A minibinder for a DNA polymerase III delta N-terminal domain-containing protein

How does a small protein hold a surface that is greasy and charged at once? The target is the DNA polymerase III delta N-terminal domain-containing protein from Candidatus Daviesbacteria, possibly one domain of it. Its site mixes leucines, isoleucines and aromatic rings with many lysines and arginines and a few acids. A binder must cover the greasy parts without stranding the charges and polar groups among them. The partner here is a minibinder of 86 residues.

Target sequence: MKVLLLHGPAQISSRSKLLNLKKDFESSGIVTFPTGSNLPDILGAISTPSLLSNNQLIILENPPEDLVFNSSLFPDHLPKGELRSSLILWFDHEVSTKKPILEEVKKNKGQILFFPAEKEASIFPFLDLLASRDKKAFVEISRLQKTHEKFSDLQYLMTMIFYLLRTLLITPANAAPFVRQKLDKQRKNFSQDELKNLYKFVLVTDFKIKSGLLDLKQAEFLLINKFAR

Starting design: MRSIIEELIEYFSDDRELVLAMLRNKDNKRRIARRIEELRAKGKSHEEIFLGLITMVYVGISAYYFPPDAGQEDDVPELYRILEED

Folding the sequences together gives this model.
Amino acid sequence: MKVLLLHGPAQISSRSKLLNLKKDFESSGIVTFPTGSNLPDILGAISTPSLLSNNQLIILENPPEDLVFNSSLFPDHLPKGELRSSLILWFDHEVSTKKPILEEVKKNKGQILFFPAEKEASIFPFLDLLASRDKKAFVEISRLQKTHEKFSDLQYLMTMIFYLLRTLLITPANAAPFVRQKLDKQRKNFSQDELKNLYKFVLVTDFKIKSGLLDLKQAEFLLINKFAR
Amino acid sequence: MRSIIEELIEYFSDDRELVLAMLRNKDNKRRIARRIEELRAKGKSHEEIFLGLITMVYVGISAYYFPPDAGQEDDVPELYRILEED
Repeated sequence: MKVLLLHGPAQISSRSKLLNLKKDFESSGIVTFPTGSNLPDILGAISTPSLLSNNQLIILENPPEDLVFNSSLFPDHLPKGELRSSLILWFDHEVSTKKPILEEVKKNKGQILFFPAEKEASIFPFLDLLASRDKKAFVEISRLQKTHEKFSDLQYLMTMIFYLLRTLLITPANAAPFVRQKLDKQRKNFSQDELKNLYKFVLVTDFKIKSGLLDLKQAEFLLINKFAR
Repeated sequence: MRSIIEELIEYFSDDRELVLAMLRNKDNKRRIARRIEELRAKGKSHEEIFLGLITMVYVGISAYYFPPDAGQEDDVPELYRILEED
């Protein structure tokens, strides 16, 4: 059984890591306690192993930073390549080194992963290629996906593509002058009707993905190809 | 009995906390309720109403990643108007 603590200001990166870790577990074996969950409920869950599954995942979102574990519930040794139960502590911020939770994780031989603030400009070259209707977007997304797992996160990718289209359709009210100029140039590559049709296409694509009709690679191909000239 | 709101939360299950936080905002609740009423008045099906609400969630999620200082949620009515006008 693994204890893992994810923290730091880069929430997109830490949430992407969490999503990837969830893929090793069946949805029926995943229990999530969101921010503000009742402490007795949390303590009950981490003290009572599932009777029906050896492969369970408990996720605590922003739990108390003084939470204490019962080490007998998290076996130190499992056969190689086999995880029985996992506890993930996810924080939307950097946990201070003075907080007891960090020592508690270390005491239980868990891992602590820190996600430092990163400049978010790394997705923007890809979005700019989409807005230029340039097939080089295929190359750029592949490059980004080799650098960090967040660029393989479908929810993040879809959010950023919707963001691009929304700002092309309506300039944000508080956009800086250089942003306005950039959007004005990018809009010249599209008609209003094309932007509306792209938005509707992306929305239908999102629905198909979440309904199991398309996987990530199929969605990327369809989306980039729809933008490209 | 499942409400359309519960379906929406399940649809975005990997971002549940962000969706719940967005839905707790009373202005967002009001915008969602008004949108549902508008689509029902147009005779839209449950599925069509659901698709219309996904945009509001993506606006809220986008603001989380790259929060503008103001007004992106305030652009949603105009965004819907643009997308739905022929």

All structures and all changes in binding described here are computer predictions, not laboratory measurements.

In the starting model, the binder's helix 4 crosses the middle of the site, where its Tyr58 reaches the target's Gln155, Asp206 and Lys210. Helix 1 brings Tyr11 to the target's Asp206, and helix 5 lies along the target's Ile170 and Lys196. This design is the first baseline. Each variant is compared with the baseline of the moment, and replaces it only if binding is predicted to improve.

1. What happens when Thr55 to Gly, in helix 4, is paired with Pro68 to Ser, in a loop? Prediction: the variant is predicted to strengthen binding, and both substitutions enter the baseline. Thr55 hydrogen-bonds to the target's Tyr199, and Gly55 only grazes it. Pro68 has no lasting partner, whereas Ser68 hydrogen-bonds to the target's Asp92. That new polar contact may outweigh the lost one, though the two changes are not separated.

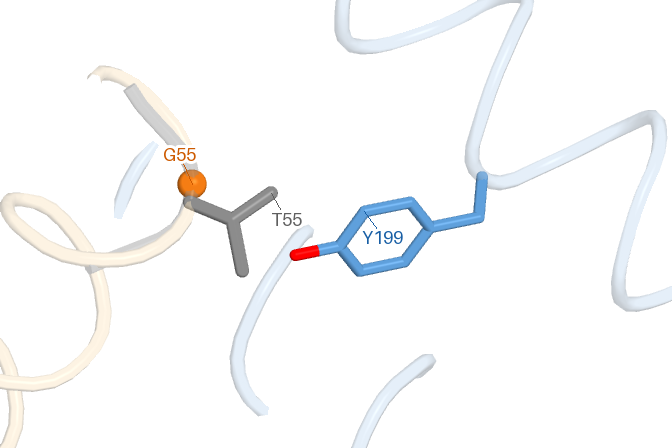
Close-up of Thr55 to Gly near the target's Tyr199, with the old side chain in gray, the new one in orange and the target in blue. These views use one predicted model apiece and draw its polar contacts as dashes; some don't hold up in repeat predictions, and the text doesn't count them.

2. Helix 2 carries Glu17 near its start. What does Glu17 to Asn do? Prediction: it is predicted to weaken binding, so the baseline stays as it was. Glu17 has no lasting contact, and Asn17 gains one with the target's Thr32. Elsewhere, the binder's Leu18 loses its packing on the target's Leu19, and Tyr64 loses hydrogen bonds to the target's Arg15. Those losses probably matter more than the small gain.

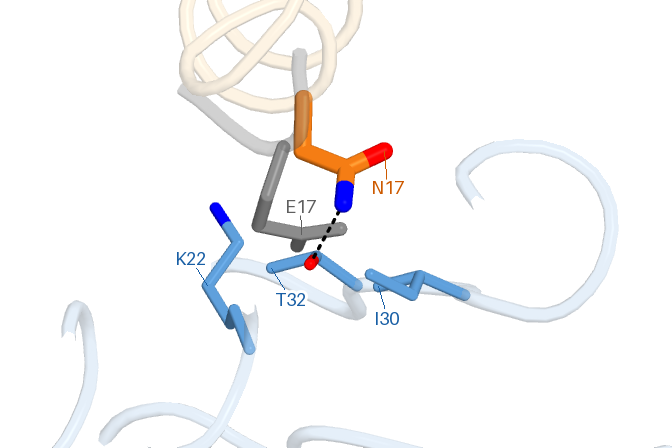
Close-up of Glu17 to Asn near the target's Lys22, Ile30 and Thr32.

3. Now consider two more substitutions in helix 2, Leu18 to Asp and Arg24 to Lys. Prediction: predicted affinity decreases sharply, and neither is kept. Leu18 packs on the target's Leu19, while Asp18 forms a salt bridge with the target's Lys22 instead. Residue 24 has no lasting contact in either form. The likely reason is that a charged side chain replaces a greasy one beside a leucine, and the salt bridge does not make up for it.

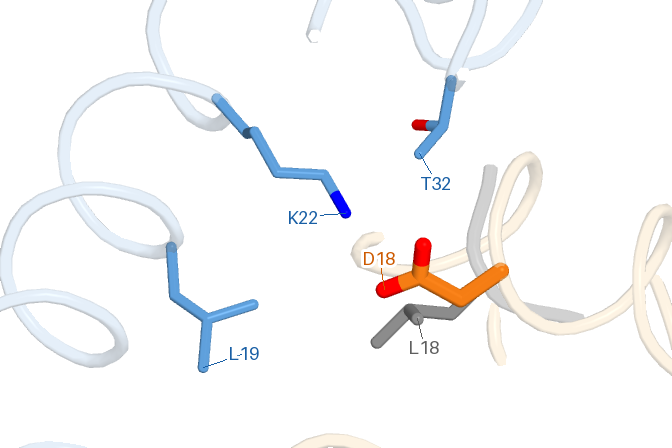
Close-up of Leu18 to Asp near the target's Leu19, Lys22 and Thr32.

4. Can the two ends of the interface be changed together, with Ala21 to Glu in helix 2 and Glu85 to Ser in the tail? Prediction: this variant is predicted to boost binding, and both substitutions are carried forward. Ala21 has no lasting contact, but Glu21 forms a salt bridge with the target's Lys22. At position 85 the backbone hydrogen bond to the target's Lys196 remains, and the serine side chain adds another. Opposite charges plausibly help at 21, but the shares of the two changes are unknown.

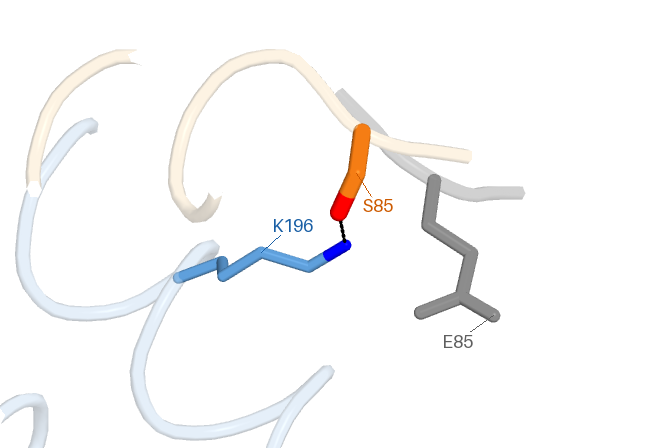
Close-up of Glu85 to Ser near the target's Lys196.

5. What if Tyr64, in helix 4, becomes Ala while Pro67, in the following loop, becomes Ile? Prediction: the variant is predicted to diminish binding by a wide margin, and the baseline is unchanged. Tyr64 packs on the target's Arg15 and Leu19, and its side chain hydrogen-bonds to their backbones. Ala64 keeps only a backbone hydrogen bond to Arg15 and some packing on Leu19. Ile67 still packs on the target's Trp90, but trades Arg15 for Gln11 and Asp92. Losing the large polar ring is the likelier cause, though the pair is not separated.

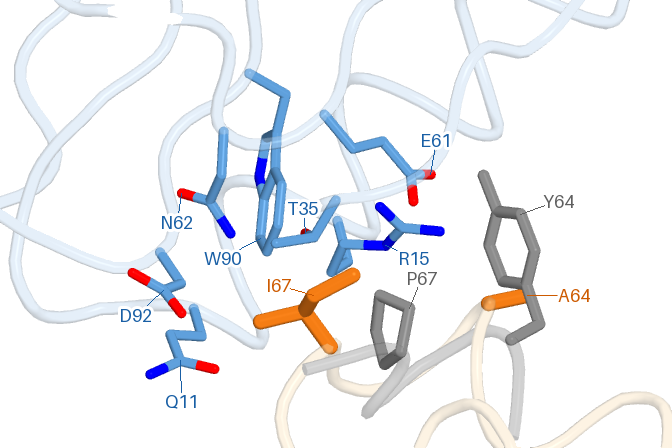
Close-up of Tyr64 to Ala and Pro67 to Ile near target residues including Arg15, Trp90 and Asp92.

6. Leucine and isoleucine are the same size but differently branched. Does Leu51 to Ile, in helix 4, matter? Prediction: predicted affinity stays about level, and the substitution is not adopted. Leu51 packs on the target's Phe207; Ile51 does too, and also reaches the target's Leu203. The similar greasy character of the two side chains fits the small effect.

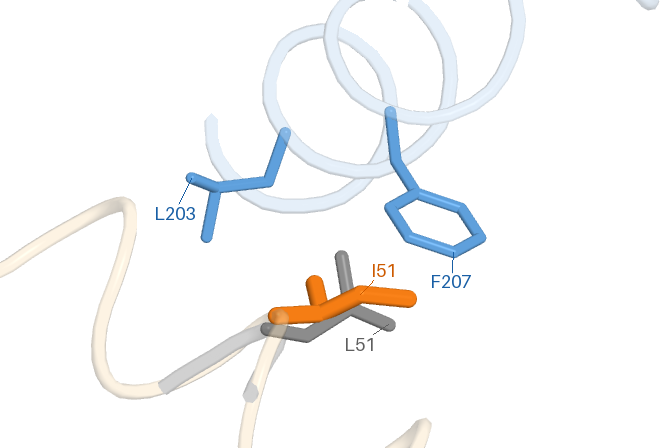
Close-up of Leu51 to Ile near the target's Leu203 and Phe207.

7. Three substitutions come together here: Glu17 to Arg in helix 2, Tyr58 to Phe in helix 4 and Leu83 to Tyr in helix 5. Prediction: together they are predicted to weaken binding, and none is kept. Arg17 still packs on the target's Lys23. Phe58 keeps much of the tyrosine's packing but loses its hydrogen bonds to the target's Gln155, Asp206 and Lys210. Tyr83 leaves the target's Lys196 and Tyr199 for Leu203. The missing hydroxyl at 58 is a reasonable suspect, but not a proven one.

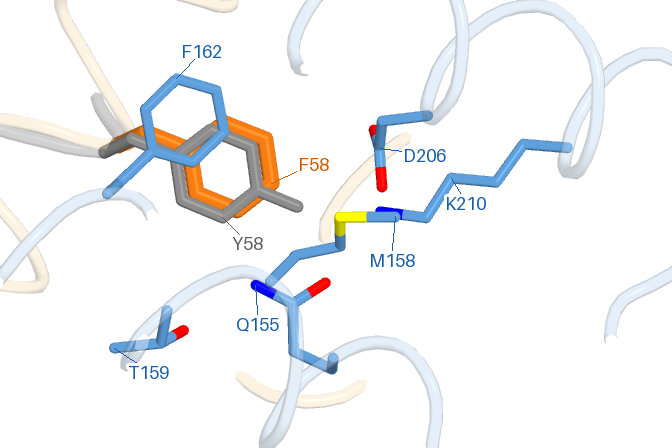
Close-up of Tyr58 to Phe near target residues including Gln155, Asp206 and Lys210.

8. How does the site take Tyr11 to Trp in helix 1, Asp15 to His in the next loop and Tyr58 to Glu in helix 4? Prediction: predicted affinity falls steeply, and the baseline stands. Trp11 still packs on the target's Asp206, Phe207 and Lys210, but the hydrogen bonds of Tyr11 are gone. His15, like Asp15, makes only slight contact. Glu58 hydrogen-bonds to the target's Gln155 and Thr159, yet sits close to Asp206. Repulsion between those two acids may contribute, although three changes are mixed.

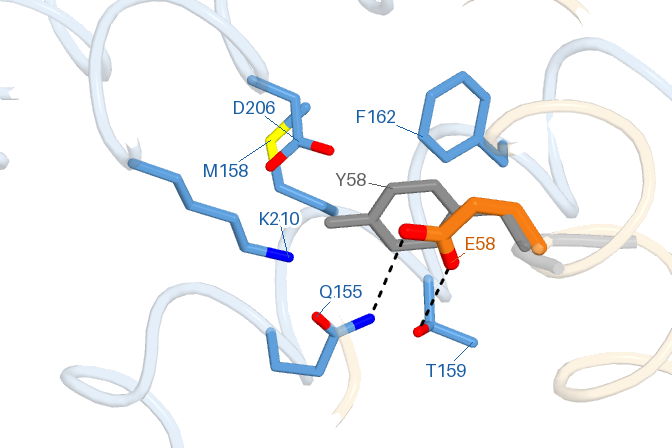
Close-up of Tyr58 to Glu near target residues including Gln155, Thr159 and Asp206.

9. Arg24 lies in helix 2. What follows from reversing its charge, Arg24 to Glu? Prediction: binding is predicted to be essentially unchanged, and the arginine remains. Arg24 only brushes the target's Ser27, while Glu24 hydrogen-bonds to it. Meanwhile the binder's Ser68 loses a hydrogen bond to the target's Asn62, and Ser62 loses its packing on Tyr163. The gain and the losses may roughly cancel.

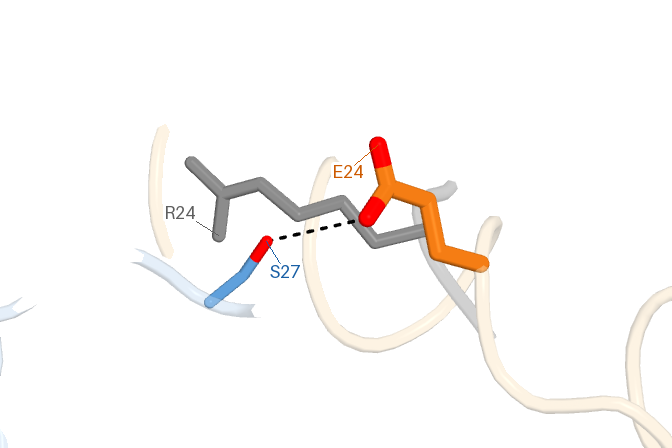
Close-up of Arg24 to Glu near the target's Ser27.

10. Would longer side chains serve better, with Ser62 to Gln in helix 4 and Glu78 to Tyr in helix 5? Prediction: the pair is predicted to weaken binding greatly, and neither change is retained. Gln62 keeps the packing on the target's Tyr163 and adds a hydrogen bond to Arg166. Tyr78 still packs on the target's Ile170, as Glu78 does. The one loss is the binder's Ile61 packing on Thr159. These contacts do not explain so large a drop.

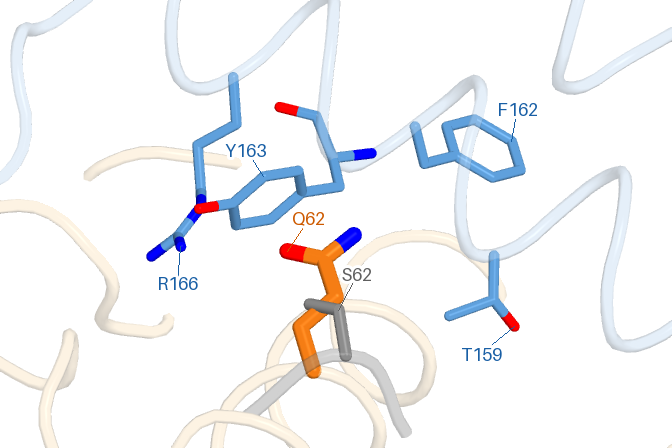
Close-up of Ser62 to Gln near the target's Thr159, Phe162, Tyr163 and Arg166.

11. Here Tyr58 in helix 4 becomes Val, and Ala70 in the loop before helix 5 becomes Gly. Prediction: predicted affinity decreases by a large amount, and the baseline holds. Val58 packs only on the target's Phe162, losing every hydrogen bond and most of the packing of Tyr58. Gly70 gains a backbone hydrogen bond to the target's Arg166. Valine is smaller and has no polar group, which probably explains much of the loss, but the glycine could also contribute.

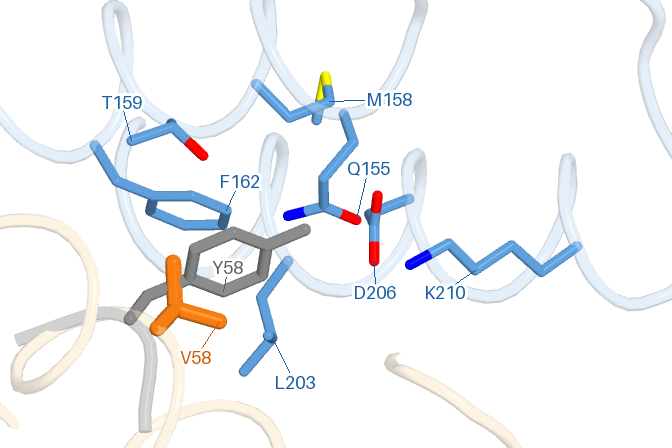
Close-up of Tyr58 to Val near target residues including Gln155, Phe162, Asp206 and Lys210.

12. Leu51 to Ile returns, now with Ser62 to Thr, also in helix 4, and Leu83 to Val in helix 5. Prediction: the trio is predicted to strengthen binding, and all three substitutions join the baseline. Ile51 again packs on the target's Leu203 and Phe207. Thr62 adds Phe162 to the serine's packing on Tyr163. Val83 keeps Tyr199 but gives up Lys196. Threonine's extra methyl group may help against the aromatic rings, though no single change can be credited.

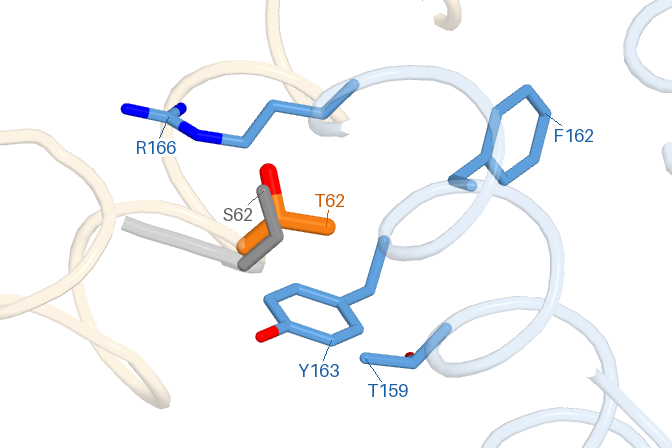
Close-up of Ser62 to Thr near the target's Thr159, Phe162, Tyr163 and Arg166.

13. What do two loop changes do, Phe12 to Met after helix 1 and Gln72 to Asn before helix 5? Prediction: they are predicted to diminish binding, and the baseline is kept. Met12 touches the target's Gln155 and Lys210 as lightly as Phe12 does. Asn72 keeps a faint contact with the target's Ala173 but loses the one with Asn174. The binder's Ala70 even gains a backbone hydrogen bond to Arg166. The contacts leave the decline largely unexplained.

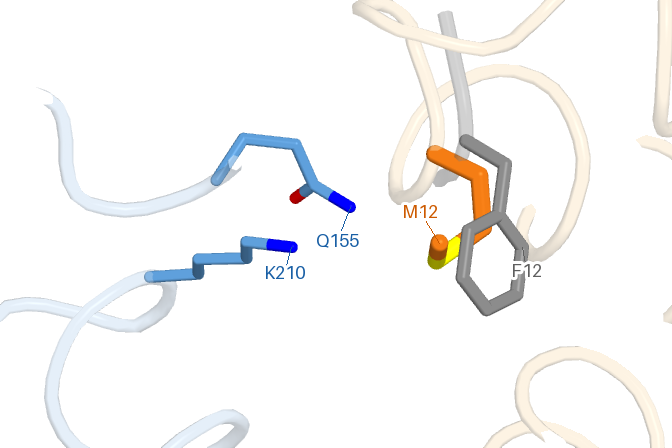
Close-up of Phe12 to Met near the target's Gln155 and Lys210.

14. Position 17 in helix 2 comes up once more. Does Glu17 to Tyr, an aromatic ring in place of an acid, change anything? Prediction: predicted affinity barely moves, and the glutamate stays. Both side chains pack on the target's Lys23. The binder's Arg24 gains packing on Ser27, while Asp14 and Pro67 lose packing on Gln155 and Glu61. The shared contact with Lys23 is in keeping with the flat result.

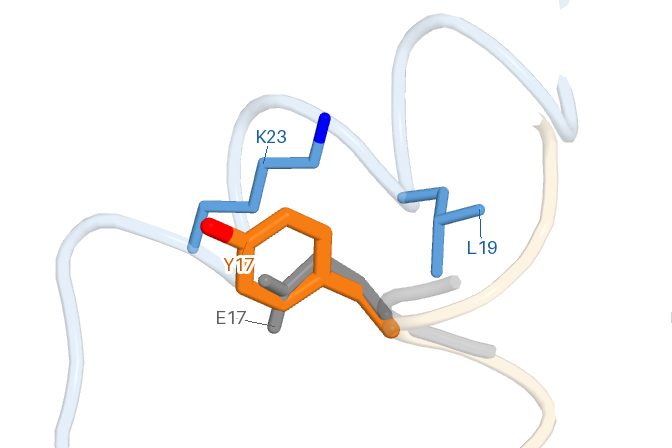
Close-up of Glu17 to Tyr near the target's Leu19 and Lys23.

15. Ala70 sits in the loop leading to helix 5. What does a larger greasy side chain do there, Ala70 to Leu? Prediction: this single substitution is predicted to boost binding, and it enters the baseline. Ala70 barely meets the target's Arg166, whereas Leu70 packs on it. Next door, the binder's Asp69 gives up packing on Tyr163 and forms a salt bridge with Arg166. The larger side chain probably helps by covering more of the arginine.

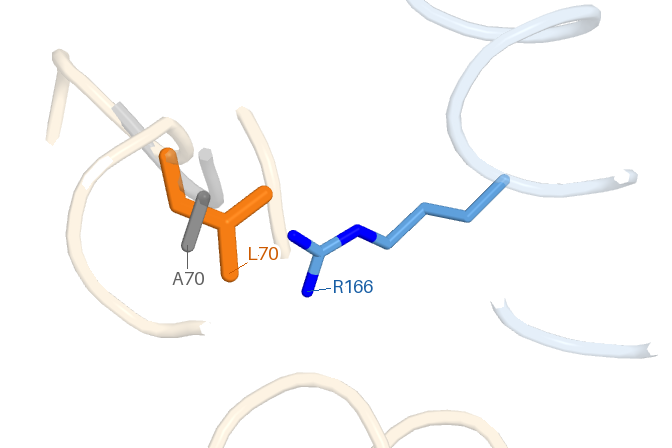
Close-up of Ala70 to Leu near the target's Arg166.

16. What remains if Ile82, in helix 5, loses its side chain through Ile82 to Gly? Prediction: the variant is predicted to weaken binding, and the isoleucine is kept. Ile82 packs on the target's Leu169 and Lys196; Gly82 only skims Lys196. The salt bridge between the binder's Asp69 and the target's Arg166 also disappears. Loss of greasy bulk is the simplest explanation.

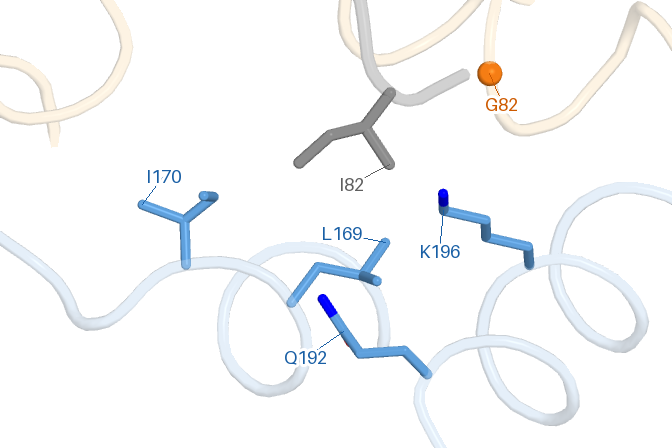
Close-up of Ile82 to Gly near the target's Leu169, Ile170, Gln192 and Lys196.

17. Suppose two positive charges arrive, with Glu47 to Lys in helix 4 and Pro67 to Arg in the loop after it. Prediction: predicted affinity decreases, and neither enters the baseline. Lys47 still packs on the target's Phe207. Arg67 forms a salt bridge with the target's Glu61 but lies close to Arg15, and the proline's packing on Trp90 is lost. Like charges at 67 may offset the new salt bridge, though the pair is not separated.

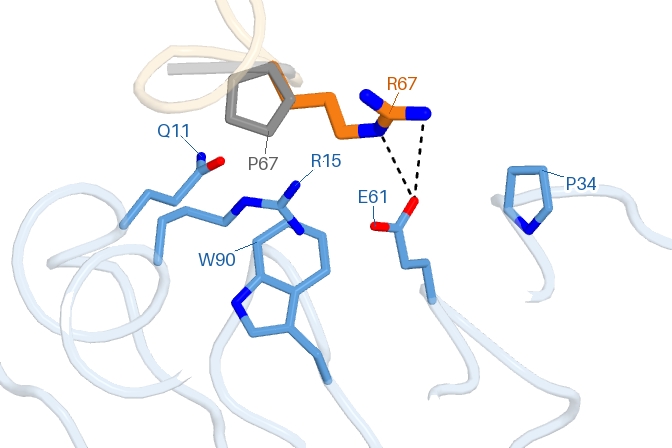
Close-up of Pro67 to Arg near target residues including Arg15, Glu61 and Trp90.

18. Finally, Leu70 to Gln in the loop is combined with Leu79 to Phe and Val83 to Tyr in helix 5. Prediction: together they are predicted to diminish binding, and the baseline stays. Gln70 gains a backbone hydrogen bond to the target's Ala173 but loses the packing on Arg166. Phe79 packs more widely than Leu79, adding Leu169 and Tyr199. Tyr83 swaps Tyr199 for Lys200 and Leu203. The loss of greasy cover at 70 may matter, but the mixture hides each share.

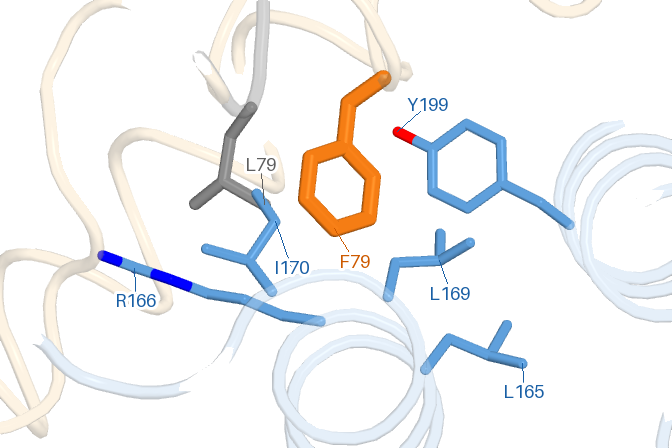
Close-up of Leu79 to Phe near target residues including Arg166, Ile170 and Tyr199.

The best design is therefore the variant with Leu70. It also carries Glu21, Ile51, Gly55, Thr62, Ser68, Val83 and Ser85, and its predicted affinity is far higher than the starting design's.

Final design: MRSIIEELIEYFSDDRELVLEMLRNKDNKRRIARRIEELRAKGKSHEEIFIGLIGMVYVGITAYYFPSDLGQEDDVPELYRIVESD

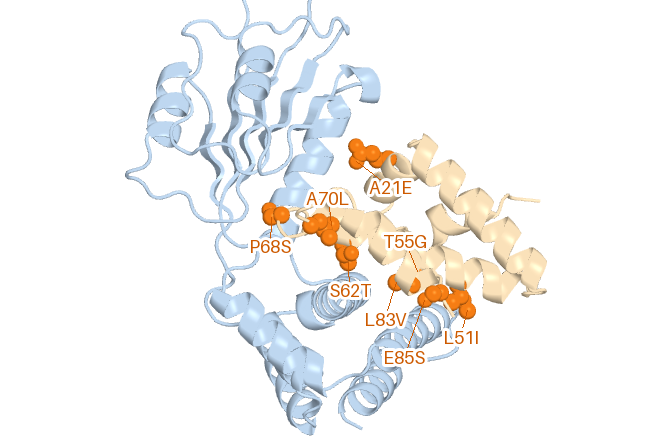
The whole final complex, with the target in pale blue, the binder in pale orange and the side chains that differ from the start as orange spheres.

What does this target want from a binder? The predictions favor a tyrosine at 58, able to pack on Phe162 and hydrogen-bond to Gln155, Asp206 and Lys210. Phe, Glu and Val all appear there in weaker variants, though always with other changes. Tyrosines at 11 and 64 look similarly useful, on the same mixed evidence. Greasy side chains suit position 18, beside Leu19, and position 82, beside Leu169; the loss at 82 is seen in isolation. Position 70 favors leucine over alanine, also in isolation, to cover Arg166.

Small or compact side chains appear in the improved combinations: Gly55, Thr62, Ser68 and Val83. Glu21, facing Lys22, and Ser85, near Lys196, arrive together in another. Position 17 gains nothing from Asn, Arg or Tyr, and 51 accepts Leu or Ile about equally. The predictions advise against placing an acid near Asp206, a positive charge near Arg15, or a charge where Leu18 meets Leu19. They also show that a new hydrogen bond or salt bridge does not guarantee a gain when greasy packing is lost.